# Swapping side chains on a minibinder for an HxlR family regulator

The starting design is a helical, 67-residue minibinder that rests mainly on its third and fourth helices. Its target is a DNA-binding HxlR family transcriptional regulator from Methanococcus voltae.

Target sequence: MIKLLARKNVRKILDILEQEKELYFREISKNTGINTGNLSEDLNKLYYKGLVSKRSEDIEKNLPKVYYSITDLGKDALSIYQDVDLLEQKCVGCGQLGLTDDSNDTFDGVINSRR

Starting design: SRRREYYRRRLRRYARYIYRRYGKDVAAVENMSDEELIDAVEYYAAQEFGFFSREIFDLIDLFEEEQ

Here is the predicted structure of the unmutated complex.
């Protein structure tokens, strides 16, 4: 599970499927900017783990589509990313902003007054 | 372009294979527009995950990028 959620594009896929309710494959690719080759790999993993579901139109229909939706488990995974965002906000030295303790007052004064 | 026509021929070849494999009317593939070809191969690629599906999706990417 955690290795899947750490993949580059997984959050974007789950986000768009929560926003749009249901999309077919090419709509997901266009809305996320993920090429269809990479998208297929991530959707397959998400489907296998139960984070997304598939609804296939009848094969006898003319040009049937496969639609993807987020599941309740997929929504739970999105809440994990939100908790990670909160943790990253508490980690002042994480990433590119290596703030020192001496700099905290400067940031509070400037950032708070600027909004 | 010559590349776009090459990719279109490959998409149509995949569509014929898929329709034959699943017992659909293969002659219908010859009259498909570019959008219909993509829709046809995408549906079956989305049903069958794996190496074959990845090659189809990569071909769709190449075709859509080529003008």
């Amino acid at each position: 599970m955690i290795k899947l959620l750490a993949r580059k594009n997984v959050r974007k896929i789950l986000d768009i499927l929560e926003q749009e309710k249901e999309l077919y494959f090419r709509e997901i690719s266009k809305n996320t900017g993920i090429n269809t080759g990479n998208l297929s790999e991530d959707l397959n993993k998400l489907y296998y783990k139960g984070l997304v579901s598939k609804r296939s139109e009848d094969i006898e229909k003319n040009l049937p589509k496969v639609y993807y939706s987020i599941t309740d488990l997929g929504k739970d995974a999105l809440s994990i990313y939100q908790d990670v965002d909160l943790l990253e906000q508490k980690c002042v030295g994480c990433g590119q902003l290596g703030l020192t303790d001496d700099s905290n007052d400067t940031f509070d004064g400037v950032i708070n007054s600027r909004r | 372009s010559r590349r776009r026509e090459y990719y279109r021929r490959r998409l149509r070849r995949y569509a014929r294979y898929i329709y034959r494999r699943y017992g659909k009317d293969v002659a219908a593939v010859e009259n498909m527009s570019d959008e219909e070809l993509i829709d046809a191969v995408e549906y079956y690629a989305a049903q069958e995950f794996g190496f074959f599906s990845r090659e189809i999706f990569d071909l769709i990417d190449l075709f859509e990028e080529e003008q």

Binder helix 3 runs past the target's F25 and R26 and a loop carrying I59, L63 and K65. Helix 4 meets the target around T36 and G37. All structures here are predicted, and every binding outcome is computed from them rather than measured. Each candidate is compared with the parent sequence, the best design so far.

## A40→V + E42→A

On helix 3, A40 grazes target L63, while E42 lies against target F25 and R26 and hydrogen-bonds to the latter's backbone. What happens with valine and alanine there?

Predicted binding is reduced, with no reliable pose. Alanine probably cannot reach as far as glutamate, though valine may also contribute.

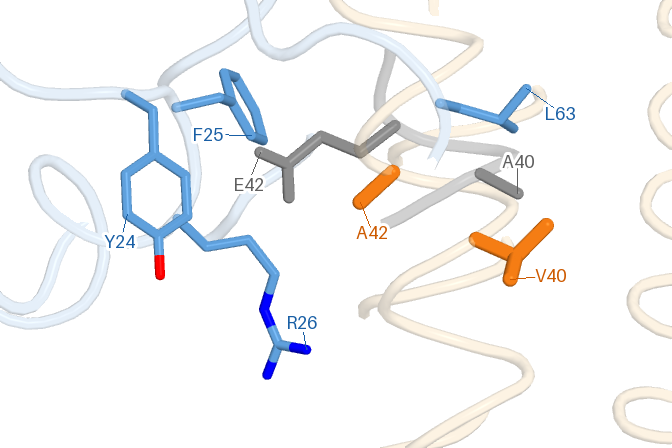
A40→V and E42→A near target F25, R26 and L63, with old side chains gray, new ones orange and target residues blue. Here and below, any dashes link polar atoms that lie close in one sampled model; the text counts only contacts that most of the models share.

## Y22→H + K24→E + F57→L

Y22 on helix 1 and loop residue K24 contact target I59, while F57 on helix 4 covers target F25, T36 and S40. How do histidine, glutamate and leucine compare?

They rank far worse, leaving the binder's placement uncertain. Lost aromatic surface or the charge reversal could be responsible.

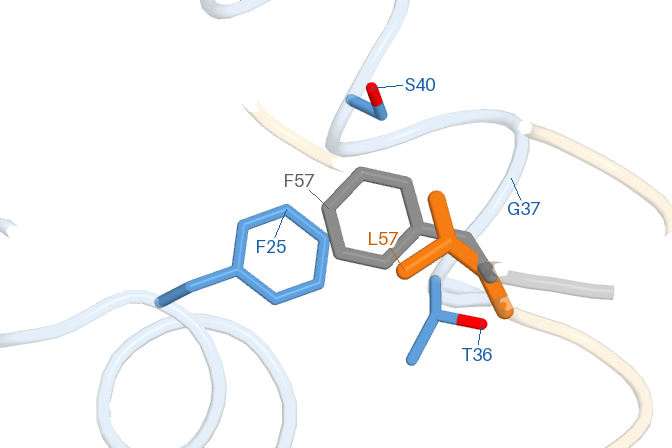
F57→L beside target F25, T36 and S40.

## Y22→M + A40→M

Y22 leans on target I59, and A40 skims target L63. What if both become methionine?

Predicted binding is sharply reduced, and no clear pose emerges. A flexible chain may replace the ring poorly, or position 40 may lack room.

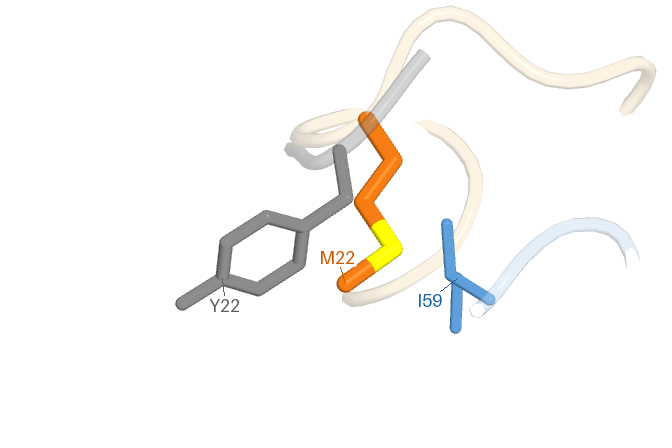
Y22→M beside target I59.

## E36→Q

E36 on helix 3 rests against target L63. Does its uncharged counterpart change anything?

The swap is predicted to be deleterious, and the docking becomes uncertain. A leucine contact does not explain this, but the charge may help offset the binder's many arginines.

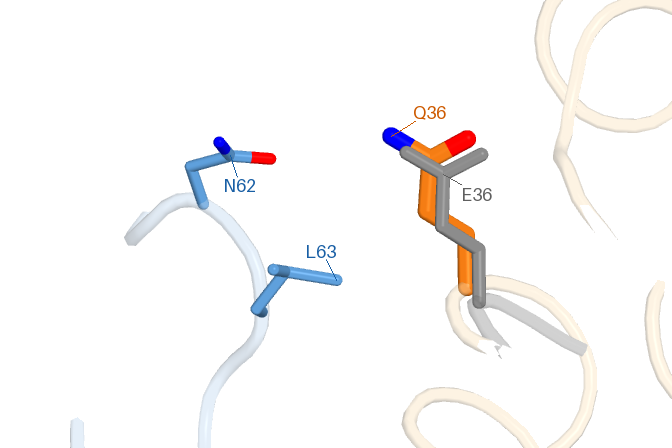
E36→Q near target N62 and L63.

## Y19→E + D39→P

Y19 on helix 1 brushes target L63, and D39 on helix 3 forms salt bridges with target R26 and K65. What do glutamate and proline do?

This candidate ranks far worse, without a dependable pose. Proline cannot form salt bridges and may distort the helix, though its effect is not isolated.

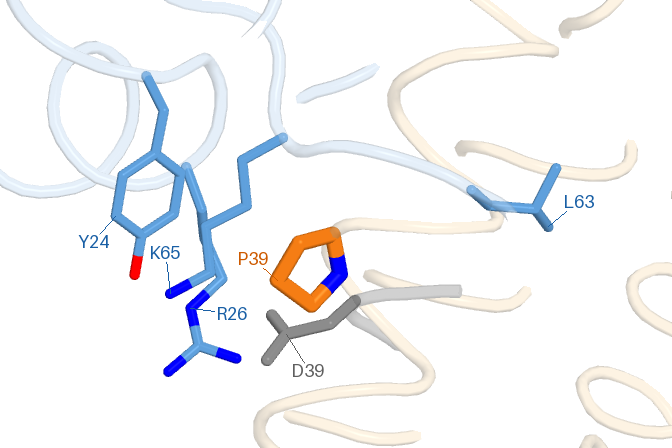
D39→P near target R26 and K65.

## E36→H + E42→Q + D61→E

E36 meets target L63, E42 meets target F25 and R26, and D61 on helix 4 hydrogen-bonds to target T36 and G37. What follows from replacing two acids and lengthening the third?

Predicted binding is greatly reduced, and the complex is poorly defined. E36→Q already suggests a cost to losing that charge, and a longer residue 61 may overshoot its partners.

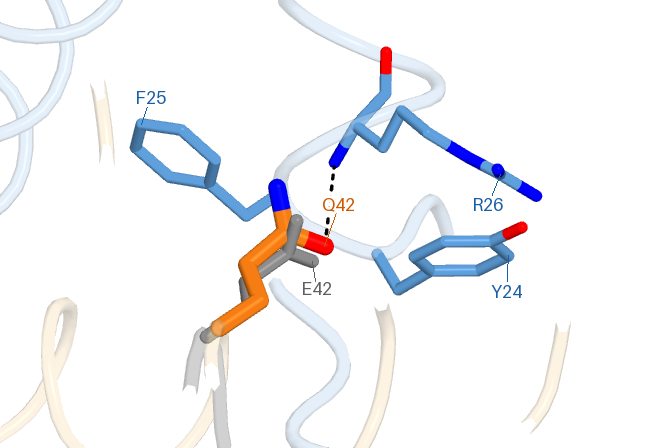
E42→Q beside target F25 and R26.

## D39→G + D61→S

D39 pairs with target R26 and K65, while D61 holds the target backbone at T36 and G37. How do smaller residues fare?

They rank far worse, with no convincing placement. Both polar anchors are probably weakened, and glycine may loosen helix 3.

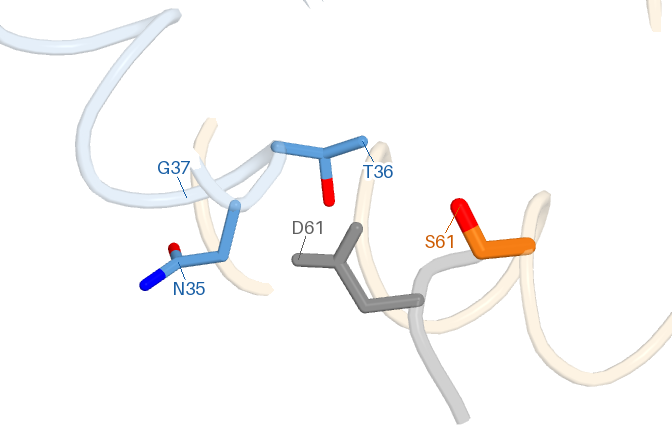
D61→S near target N35, T36 and G37.

## D61→H

D61 sits where a target helix begins, at T36 and G37. What does histidine alone do here?

It is predicted to be strongly deleterious, and the pose is unresolved. Helix starts expose backbone NH groups, which likely suit a compact carboxylate better than a ring.

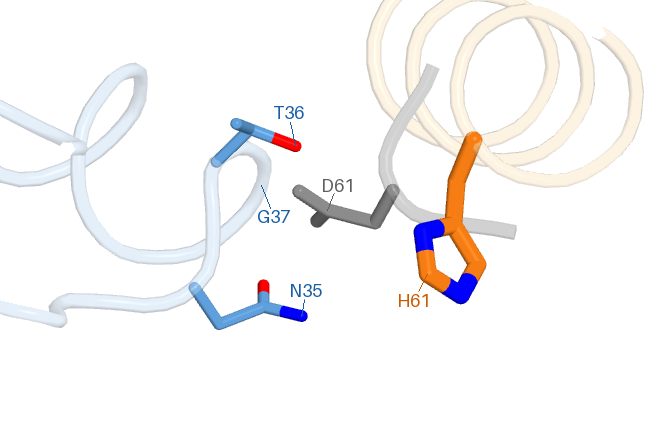
D61→H near target N35, T36 and G37.

## M32→F + A46→L

Loop residue M32 just reaches target L63. A46 on helix 3 touches target V66 and bonds through its backbone to target K54. What do larger hydrophobic side chains bring?

Predicted binding is improved, and both swaps enter the parent sequence. F32 settles against target L63, and L46 adds target F25, although E42 loses its contacts with target R26. Extra buried nonpolar surface at either site is the likely reason.

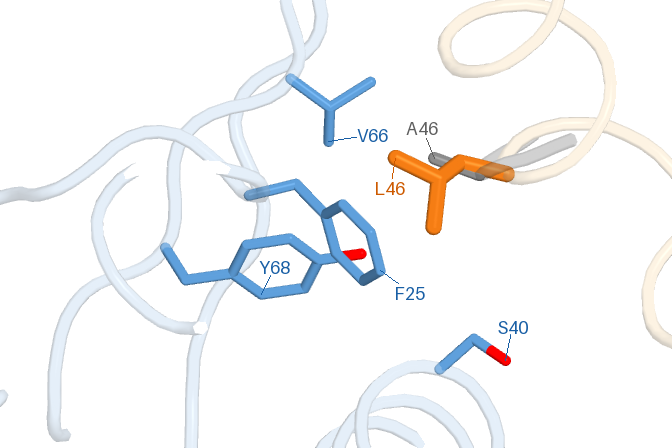
A46→L among target F25, S40, V66 and Y68.

## L37→I

L37 on helix 3 makes no lasting contact with the target. Does its isomer matter?

The candidate ranks better and becomes the parent sequence. I37 has no consistent target partner either, so contacts do not explain the gain.

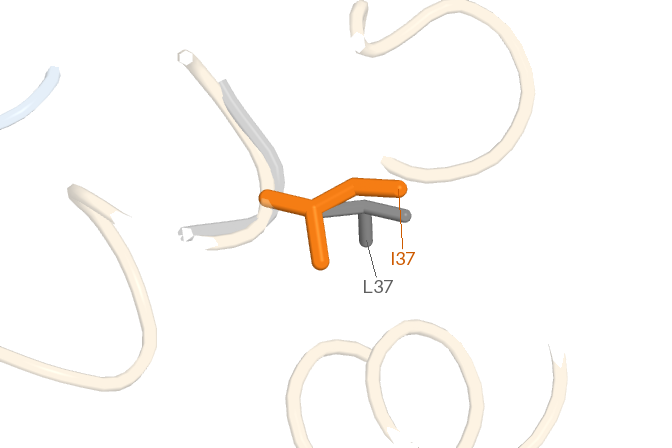
L37→I, with no target residue close enough to draw.

## E35→D + Y43→S

On helix 3, E35 now only brushes target R26. Y43 lies across target I59, P64, K65 and V66 and hydrogen-bonds to the target's E57 backbone. What if both are shortened?

Predicted binding is much reduced, with no trustworthy pose. Losing tyrosine's broad footprint seems the likelier cause.

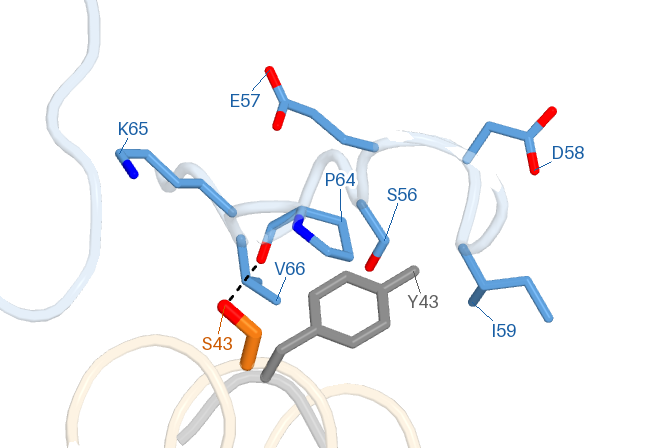
Y43→S beside target E57, I59, P64, K65 and V66.

## D39→Y + E42→R

D39 bridges target R26 and K65, and E42 touches target F25. How are tyrosine and arginine received?

The pair ranks far worse and cannot be placed reliably. Trading two acids for a ring and a positive charge probably suits this basic patch poorly.

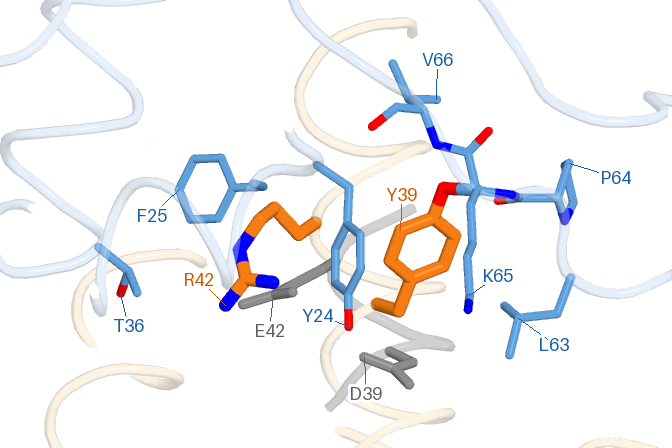
D39→Y and E42→R near target F25 and K65.

## Y44→K + F57→N + D61→S

Y44 on helix 3 contacts target I59, while F57 and D61 surround target T36. What comes of lysine, asparagine and serine?

Together they are predicted to be highly deleterious, leaving no settled pose. Contacts on both helices probably suffer at once.

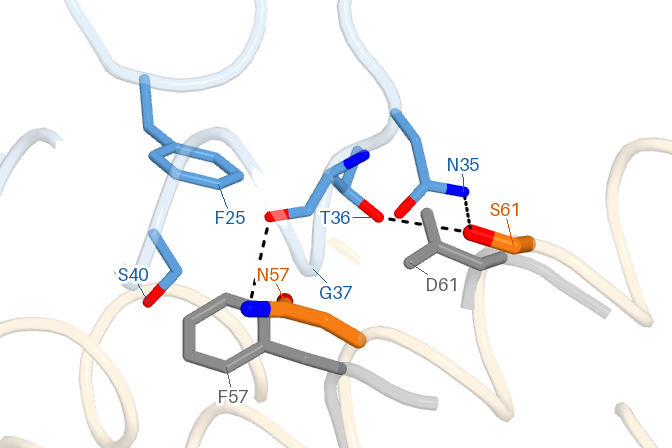
F57→N and D61→S near target F25, T36 and G37.

## D39→Q + L46→Q + I60→Y

D39 pairs with target R26 and K65, L46 covers target F25 and V66, and I60 on helix 4 skims target T36. How do two glutamines and a tyrosine perform?

They rank far worse. Q39 hydrogen-bonds to the target's L63 backbone, Q46 bonds to target Y68, and Y60 rests on target T36. These gains may not repay the lost salt bridges and a polar group in a nonpolar patch.

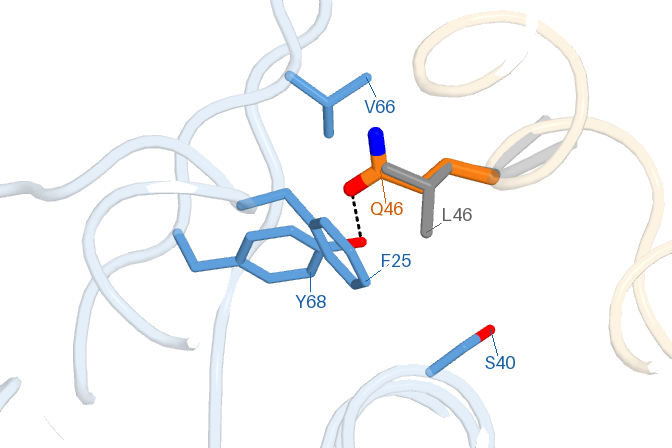
L46→Q among target F25, V66 and Y68.

## E35→I

E35 makes only glancing contact with target R26. What does a hydrophobic replacement do?

Predicted binding is essentially unchanged, and the parent sequence stays. I35 touches target R26 just as lightly, suggesting the acid contributes little here.

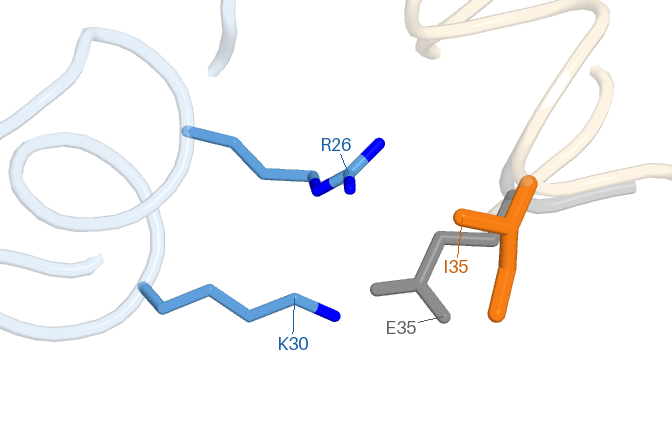
E35→I near target R26 and K30.

## L46→W

L46 nestles against target F25 and V66. What about tryptophan?

It ranks far worse, with no well-defined complex. The double ring is probably too bulky for a space that accepts leucine.

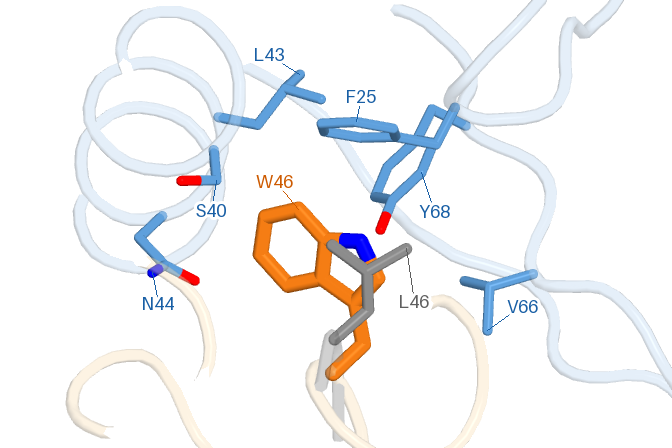
L46→W among target F25, L43, V66 and Y68.

## E42→I + F51→P

E42 touches target F25, while loop residue F51 has no regular target partner. How do isoleucine and proline fare?

Predicted binding is improved, and both are carried forward. I42 contacts target F25 and R26, while P51 stays off the interface. E35 gains a salt bridge to target K30, but D39 loses its bridge to target K65, and L46 its bond to target K54. Better nonpolar packing or a stiffer loop could explain the gain.

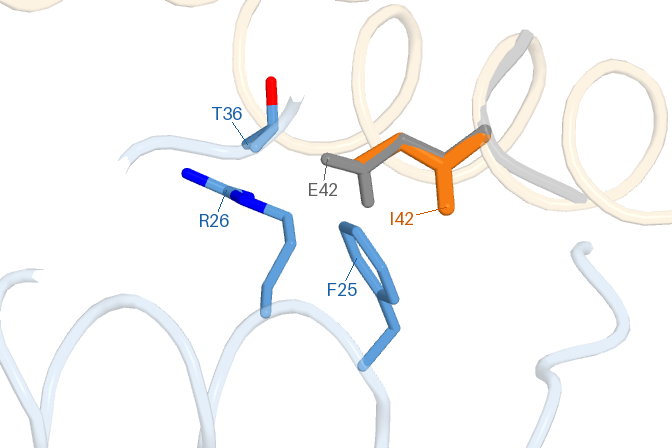
E42→I beside target F25, R26 and T36.

## Y22→L + I38→V + Y43→E

Y22 now grazes target I59, I38 on helix 3 meets target R26, and Y43 spans the target loop. What changes with leucine, valine and glutamate?

The candidate ranks far worse. L22 and V38 keep similar contacts, but E43 only skims target P64, K65 and V66, and Y44 loses target I59. This again points to the missing Y43 ring, without isolating it.

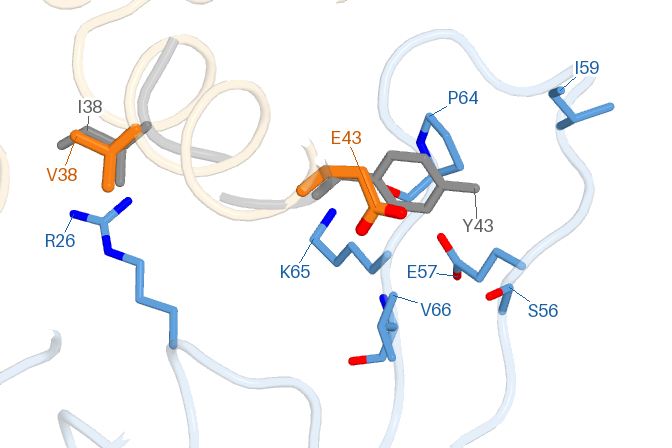
Y43→E and I38→V near target R26, I59, P64 and V66.

## E35→V + Q47→V + E64→L

E35 now forms salt bridges with target R26 and K30, and E64 on helix 4 also pairs with target R26. Q47 on helix 3 brushes target S56 and V66. What if all three turn hydrophobic?

The combination is predicted to be beneficial and is kept. Both valines touch the target lightly, L64 has no stable contact, and I38 loses target R26. R54 on helix 4 gains a hydrogen bond to target N38, but the contacts offer no clear explanation.

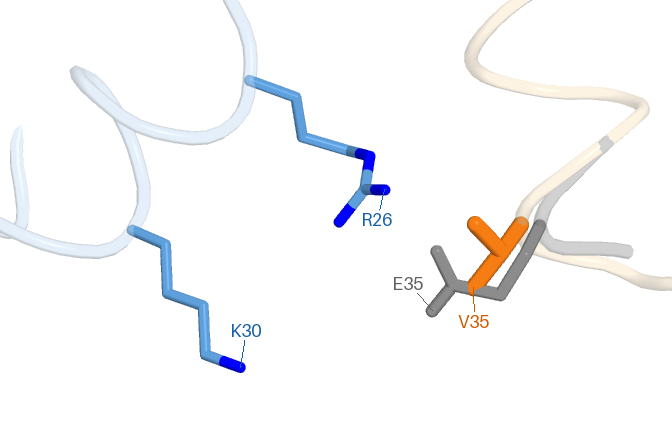
E35→V near target R26 and K30.

## M32→F + E35→V + L37→I + E42→I + A46→L + Q47→V + F51→P + E64→L

These swaps make up the best design, which ranks far better than the start and has a confidently predicted interface.

Final design: SRRREYYRRRLRRYARYIYRRYGKDVAAVENFSDVEIIDAVIYYALVEFGPFSREIFDLIDLFLEEQ

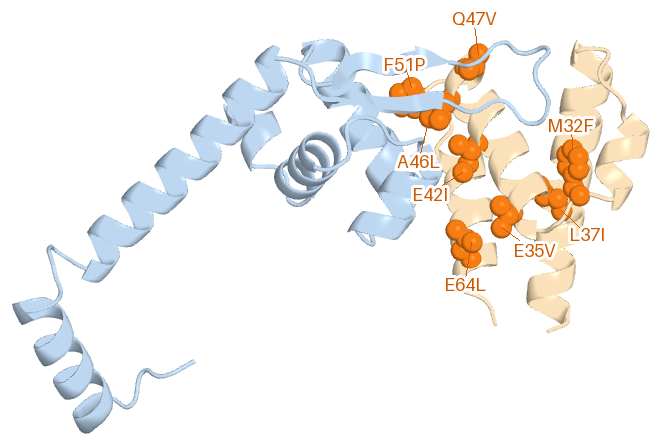
The final complex, with the target pale blue, the binder pale orange and changed side chains as orange spheres.

## What this target wants

The predictions favor a nonpolar center flanked by polar anchors. Medium-sized hydrophobic residues, I42 and L46, join F57 around target F25. Aromatic Y22, F32, Y43 and Y44 line the target loop bearing I59 and L63. D39 supplies an acid for target R26 and K65, D61 caps the target helix at T36 and G37, and R54 pairs with target E41.

The predictions disfavor tryptophan at binder position 46, histidine at 61 and glutamine at 36. Candidates that replace D39, Y43 or F57 also rank far worse, though always alongside other swaps. The salt bridges from binder positions 35 and 64 appear dispensable, so the acids to preserve are E36, D39 and D61.